The surface that this nanobody covers on the regulatory protein RecX, from Ignavibacteriota, is made of helices and the loops that follow them. It offers aromatic and aliphatic side chains to pack against, backbone groups for hydrogen bonding, and several charged residues.

Target sequence: MQRITAIEPQKRKGRYNVFLDEEFAFGADKETIFHFGLRKNDELSDEKINEIRDYDEFNLGKKTAFSFLGYKPRTEKELIKKLKEKKISVKNIEKTLKVLKDLKYLDDGQYAKMYLEEKLSRKPAGKRLISMKLAEKGIKKEVIENVMASQYSEEKEKKKAKELLIKYLKKVRAKSDLDKKQKCYRFLLSRGFDYEIVKSVCSIESTD

Starting nanobody (VHH): EVQLVESGGGLVQAGGSLRLSCVASGINVSERMMAWYRQPPGNERDWVATIFLGYTFYADSVKGRFTVSRDNAKNTLYLQMNSLEPEDTATYYCWDNRSMIWGQGTLVTVSS

Backbone model:
Amino acid sequence: MQRITAIEPQKRKGRYNVFLDEEFAFGADKETIFHFGLRKNDELSDEKINEIRDYDEFNLGKKTAFSFLGYKPRTEKELIKKLKEKKISVKNIEKTLKVLKDLKYLDDGQYAKMYLEEKLSRKPAGKRLISMKLAEKGIKKEVIENVMASQYSEEKEKKKAKELLIKYLKKVRAKSDLDKKQKCYRFLLSRGFDYEIVKSVCSIESTD
Amino acid sequence: EVQLVESGGGLVQAGGSLRLSCVASGINVSERMMAWYRQPPGNERDWVATIFLGYTFYADSVKGRFTVSRDNAKNTLYLQMNSLEPEDTATYYCWDNRSMIWGQGTLVTVSS
Repeated sequence: MQRITAIEPQKRKGRYNVFLDEEFAFGADKETIFHFGLRKNDELSDEKINEIRDYDEFNLGKKTAFSFLGYKPRTEKELIKKLKEKKISVKNIEKTLKVLKDLKYLDDGQYAKMYLEEKLSRKPAGKRLISMKLAEKGIKKEVIENVMASQYSEEKEKKKAKELLIKYLKKVRAKSDLDKKQKCYRFLLSRGFDYEIVKSVCSIESTD
Repeated sequence: EVQLVESGGGLVQAGGSLRLSCVASGINVSERMMAWYRQPPGNERDWVATIFLGYTFYADSVKGRFTVSRDNAKNTLYLQMNSLEPEDTATYYCWDNRSMIWGQGTLVTVSS
């Protein structure tokens, strides 16, 4: 058992230094102080001290998450990475994720839909490249597949490949018709379009 | 369903102040994570401030000068902008995080 000998404000508003047996023990925000009713002369077990620190860390986790999401949409993987950078424990990361999911502010499916829509409007890419980019962001395969099935049909992918090819054809320099066809083929493949779509589009679309 | 309508933009001299409003319909501003963004001419849209529950967050470039707030009775989000500088010139948008809906924007021009 250790005794709270002082609770002193830090320079940063809303945070306090808690002293046990005349030595600095831990920092805590105002909500943590209030939640546990911490006062001078209270006696705390080691177990209680750990509970207080864990609760304060959870508050830091929530504040970090709200700030991070308030800047722009994020994936679950990105949020976990941010929380780990702040040294939040695995347990408190999981609690923070649950809070955000319950409030509907963490949804990788919604993120994937938004990402796809933005990519197709700016610089079209094939299903394979976009799926790879979403997987790199930590979105699960089944979520990506569902989003692609509902939002990026084979017909829409073919249309986007044609649009991109038309723009490319205005810029491409080639020695022969065969060289031009090969460059267009490689270009669309590098953009992640399906092989059968590229084959179809390059055999039909020769000019704008 | 969700609509956000910004107002309060205009021309102001450097060092001046403006208060922007965002009237919401189809949502309850008290329950939402909402933000202000701005888009300077010829540039990308930049985050300015966020309000959610009892928390407010600010971009470093506006800390101490801008204050985000809301009036739950009027279902309205505010951005109080003080000590305005020419680099604050932008179209300002409010945004609802959950619906990902933007307002149409309100232009702020700060002359030197």

Every structure and every change in binding described here comes from a computer prediction, not from an experiment. Residues are numbered sequentially along each chain, without an antibody numbering scheme.

In the starting design, binder M33 in CDR1 and F52 in CDR2 lie against target F66 and Y105. Binder Y37, W47 and T50 hydrogen bond to the target backbone at G70 and Y71, while CDR3 reaches target P73, Y105 and M114. Each candidate is made from the best design so far, the current lead, and compared with it.

The first candidate carries M100F in CDR3, and computed binding goes up. Methionine rests on target P73 and M114, whereas phenylalanine rests on Q110 and M114. A broad, rigid ring may cover this helix face better than a flexible chain. The edit is carried forward.

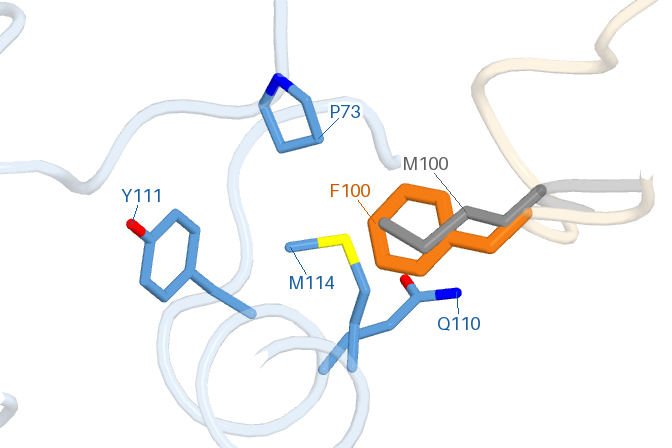
M100F beside target P73, Q110, Y111 and M114, with the old side chain gray, the new one orange and target residues blue. Dashes in these pictures mark polar contacts in a single prediction; the description keeps to bonds found in a majority of the models.

With N28T in CDR1, computed binding is essentially unchanged. Neither asparagine nor threonine makes lasting contact with RecX, which probably explains the indifference. The current lead keeps N28.

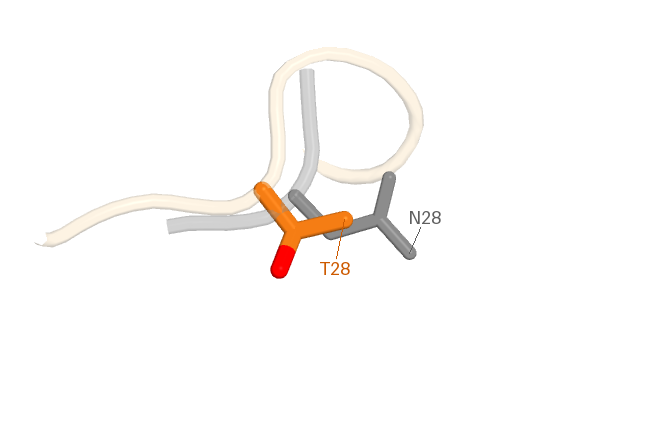
N28T, with no target residue near enough to be drawn.

The edit M33T, also in CDR1, sends computed binding far down. In the current lead, methionine packs against target L69 and Y105, and its backbone hydrogen bonds to Y105. With threonine, the nanobody cannot be placed reliably, so there are no new contacts to inspect. A short, branched, polar side chain plausibly fails to reach this hydrophobic patch. M33 stays.

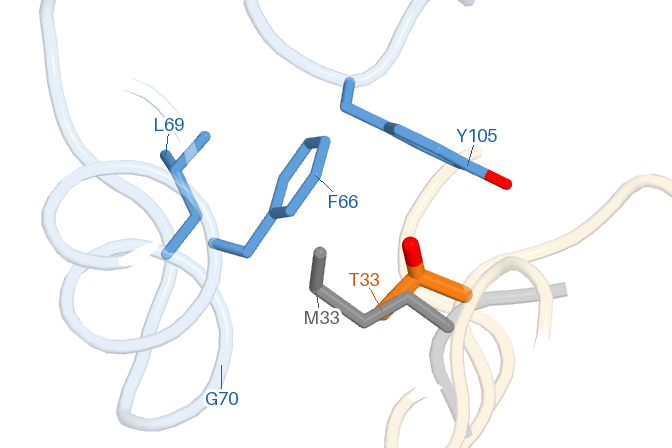
M33T among target F66, L69, G70 and Y105.

One position earlier, R32V takes computed binding down sharply. Arginine only grazes target Y105, yet the valine candidate has no dependable docking arrangement and is set aside. So light a contact does not explain so large a loss.

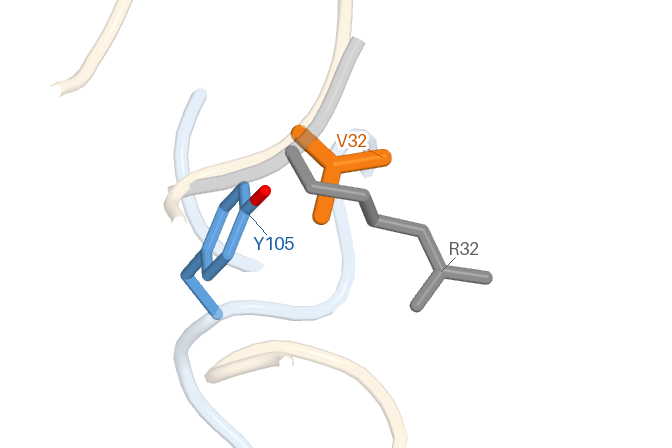
R32V near target Y105.

R32Y puts an aromatic ring at the same position, and computed binding again goes far down. The predicted complex is uncertain here too. Since both a small and a large replacement fare badly, arginine may matter for its charge or for the shape of CDR1. It is retained.

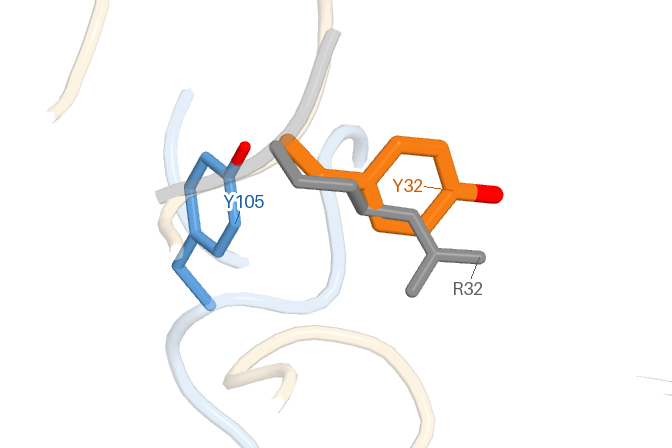
R32Y near target Y105.

In CDR2, the edit F52V drives computed binding up by a large margin. Phenylalanine touches target F66, L103 and Y105, and the smaller valine keeps F66 and Y105. Around it, the backbone hydrogen bond to target Y105 passes from binder M33 to E31. M33 takes over packing against target G70 from binder W47, and binder N97 leaves target Y105. Removing bulk seems to let the neighboring loops settle differently. This candidate becomes the current lead.

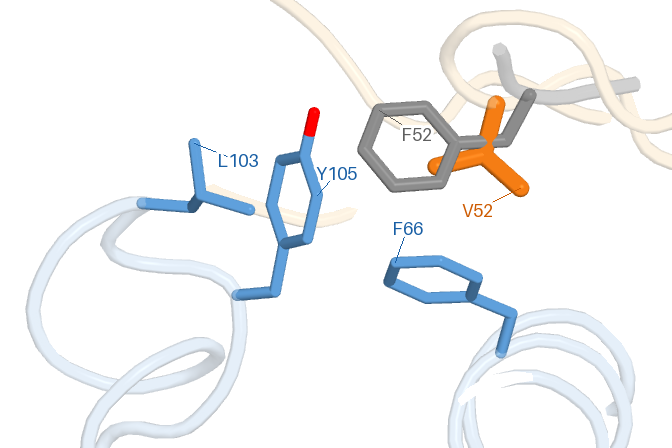
F52V with target F66, L103 and Y105.

Next comes W95I in CDR3, for which computed binding goes down. Tryptophan lies against target P73, while isoleucine finds no stable partner. It is probably too short to reach the proline, hydrophobic though it is, and the edit is dropped.

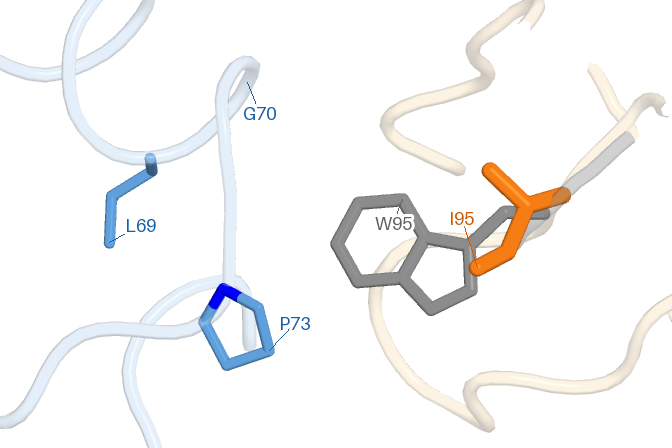
W95I with target L69, G70 and P73.

When the edit is W95R, computed binding goes up. Arginine preserves the contact with target P73, suggesting that reach matters more here than an aromatic ring. Elsewhere, binder F57 gains contact with target K63, binder N97 hydrogen bonds to the backbone of target G70, and binder R98 meets target Y105. R95 joins the current lead.

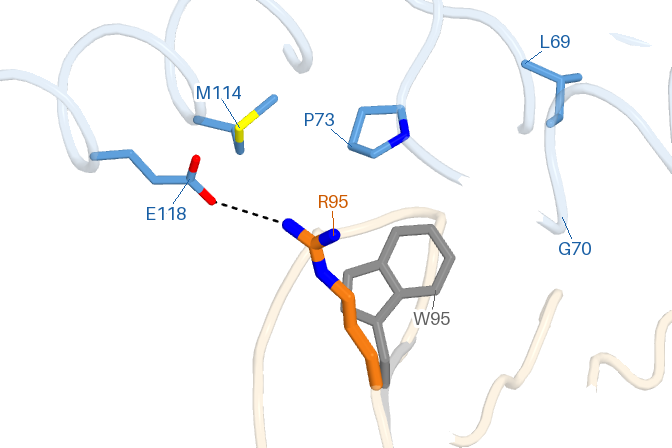
W95R with target L69, G70, P73, M114 and E118.

F100M restores the original residue at this CDR3 position, and computed binding goes down. Phenylalanine by now covers target P73, Q110 and M114. Methionine touches M114 and E117 instead, and binder R95 loses its hold on target P73. The ring has thus been favored in two different backgrounds, and it stays.

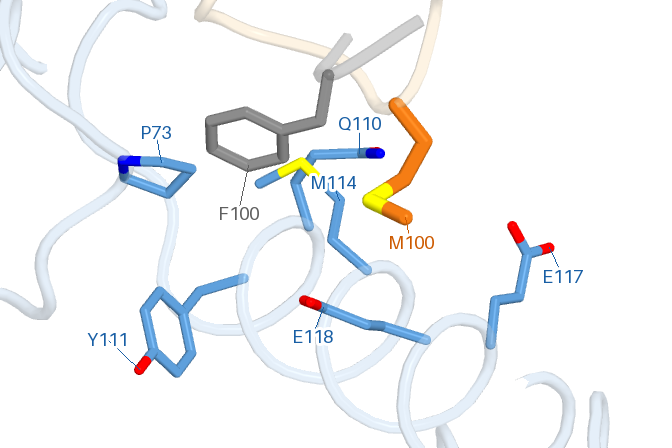
F100M with target P73, Q110, M114 and E117 among the residues drawn.

The next candidate combines M34I in CDR1, T56I in CDR2, and N97M and S99Q in CDR3. Computed binding goes up. Binder positions 34 and 56 have no persistent target contact before or after, and position 99 only brushes target Q110 either way. Position 97 trades its hydrogen bond to the target G70 backbone for packing against K72, whose long carbon chain can suit methionine. Binder R98 loses its hydrogen bond to target L103 and its contact with Y105. Although N97M changes its contacts most visibly, no single edit can take the credit. All four are carried forward.

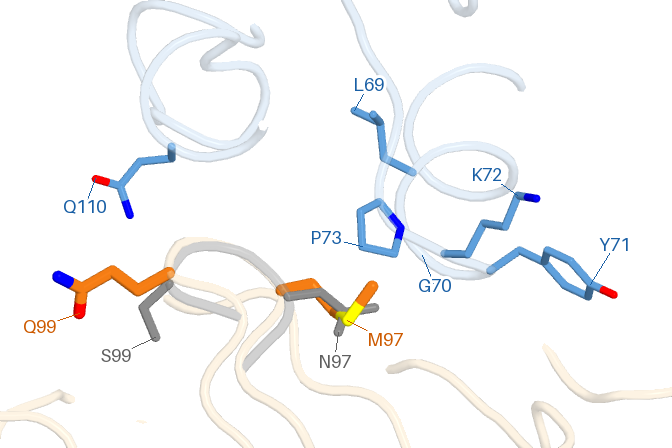
N97M and S99Q with target L69 through P73 and Q110.

With M33W in CDR1, computed binding goes down steeply. Methionine spans target F66, L69, G70 and Y105, but the larger tryptophan meets only L69 and Y105. Binder M97 shifts from target K72 to P73, binder R95 loses P73, and binder F57 loses target K63, although binder W47 regains packing on target G70. Taken with M33T, this suggests that the site needs a side chain that is long but slim and flexible. The current lead is unchanged.

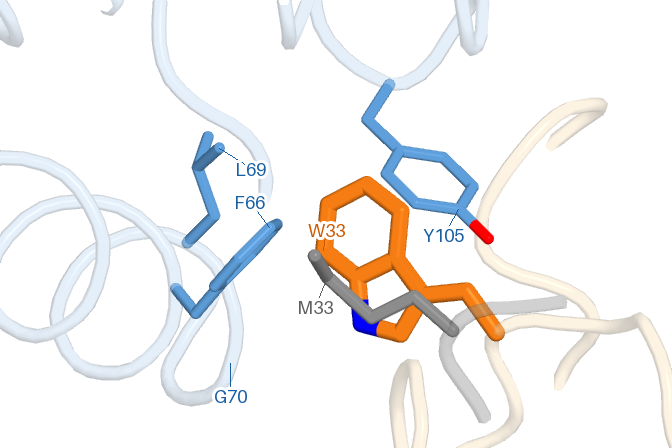
M33W among target F66, L69, G70 and Y105.

Another candidate brings together E31D in CDR1, L53D in CDR2, and M97F and Q99A in CDR3, and its computed binding goes far down. Binder position 31 loses its backbone hydrogen bond to target Y105, while M33 regains one. D53 still touches target F66, but puts a charge where leucine offered a nonpolar surface. F97 lies on target P73 and Y105 in place of K72, and A99 loses the faint contact with Q110. Binder M33, V52 and R95 also let go of target G70, Y105 and P73, respectively. Any of the edits could contribute, and none is kept.

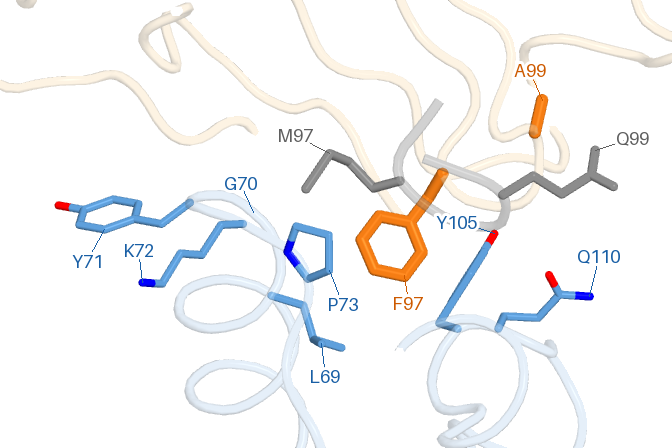
M97F and Q99A with target L69 through P73, Y105 and Q110.

V52I and F57L in CDR2, made together with R98E and Q99Y in CDR3, bring computed binding down heavily. In the current lead, binder V52 contacts target F66 and Y105, binder F57 lies along target K63, S67 and F66, and binder Q99 skims target Q110. Binder R98 sits close to the like charge of target K104, so glutamate might seem a natural fit. However, this candidate yields no trustworthy complex, and the charge reversal cannot be judged apart from the other edits. The set is discarded.

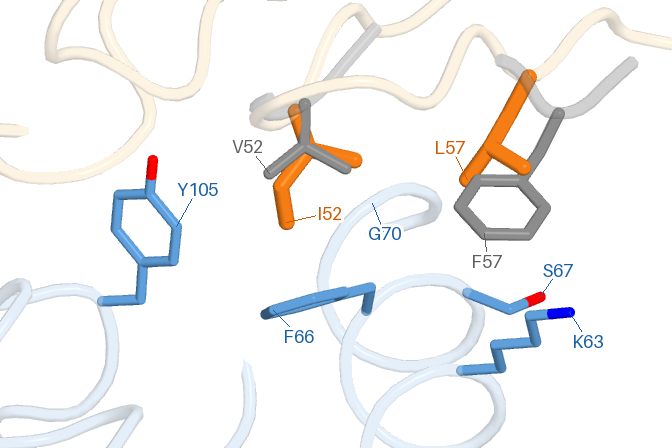
F57L and V52I with target K63, F66, S67, G70 and Y105.

For A35L, at the end of CDR1, computed binding goes a long way down. Alanine scarcely meets target G70, whereas leucine packs against it. In exchange, binder M33 loses G70, binder Y37 loses its hydrogen bond to the target Y71 backbone, and the bond to target Y105 moves from binder E31 to M33. Binder M97 gains contact with Y105. Leucine probably acts as a wedge where the glycine otherwise allows a close approach, and A35 remains.

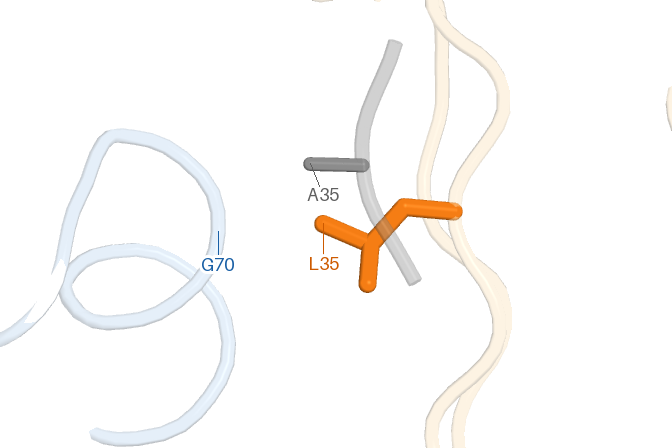
A35L beside target G70.

The combination of R32Y in CDR1, V52F in CDR2, and R95W and M97Y in CDR3 pushes computed binding far down. In the current lead, binder R95 touches target P73 and forms a salt bridge with E118, which tryptophan cannot do. The candidate's placement is too uncertain to show what becomes of this or the other edited sites. It undoes two favorable edits and repeats an unfavorable one, so it says little about M97Y itself. It is not adopted.

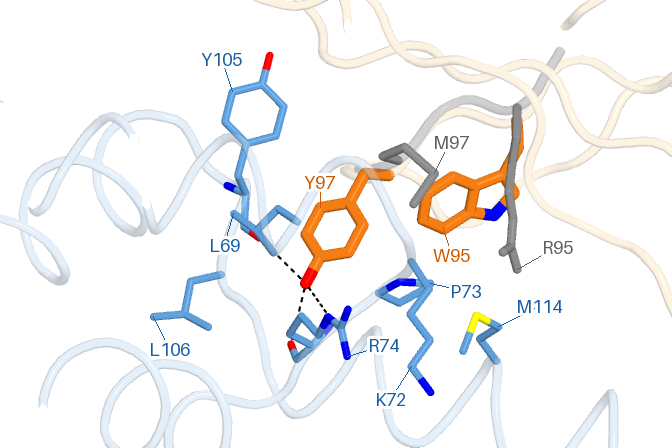
M97Y and R95W with target residues including K72, P73, Y105 and M114.

On its own, M97E in CDR3 sends computed binding down sharply. Methionine packs against target K72. Glutamate could in principle pair with that lysine, but it merely brushes target Y105. Binder Y37 loses its hydrogen bond to target Y71, and binder V52 and R95 come away from target Y105 and P73. Restored hydrogen bonds from binder M33 to target Y105 and from binder R98 to target L103 evidently do not compensate. The lysine appears to serve as a packing surface here, and M97 stays.

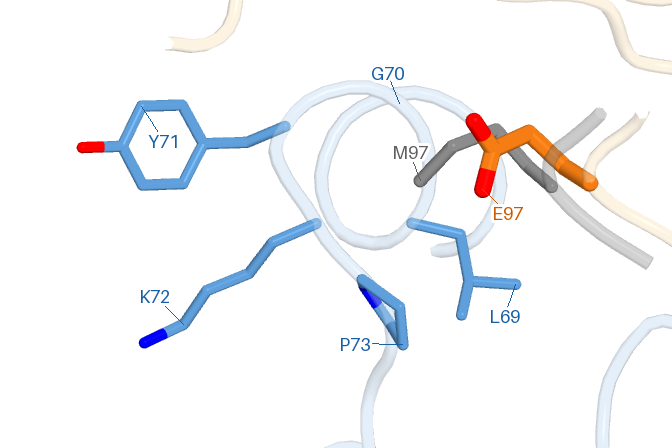
M97E with target L69, G70, Y71, K72 and P73.

The best design overall carries M34I, F52V, T56I, W95R, N97M, S99Q and M100F. Its computed binding is far above that of the starting nanobody, and its interface is predicted with confidence.

Final sequence: EVQLVESGGGLVQAGGSLRLSCVASGINVSERMIAWYRQPPGNERDWVATIVLGYIFYADSVKGRFTVSRDNAKNTLYLQMNSLEPEDTATYYCRDMRQFIWGQGTLVTVSS

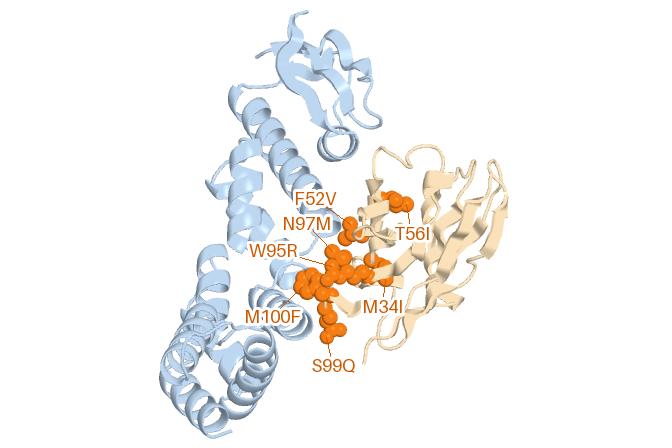
The whole final complex, with the target pale blue, the binder pale orange and side chains that differ from the start as orange spheres.

The predictions favor a binder that covers target F66 and Y105 with nonpolar side chains of moderate size: flexible methionine at binder position 33 and compact valine at 52. Binder L53, Y55 and F57 complete the cover of F66, though none is tested alone. Binder Y37, W47 and T50 hydrogen bond to the target backbone at G70 and Y71, and a small residue at binder position 35 appears to leave them room. In CDR3, the preference is for a long, positive arginine at 95 facing target P73 and E118, methionine at 97 along target K72, and an aromatic ring at 100 over target P73, Q110 and M114.

On the binder, the predictions argue against replacing R32, putting a short polar residue or a bulky ring at 33, enlarging 35, restoring the ring at 52, shortening 95 or placing a negative charge at 97. On this surface, an edit is best judged by how the whole modelled interface settles around it, since a contact gained at one position can cost better ones nearby.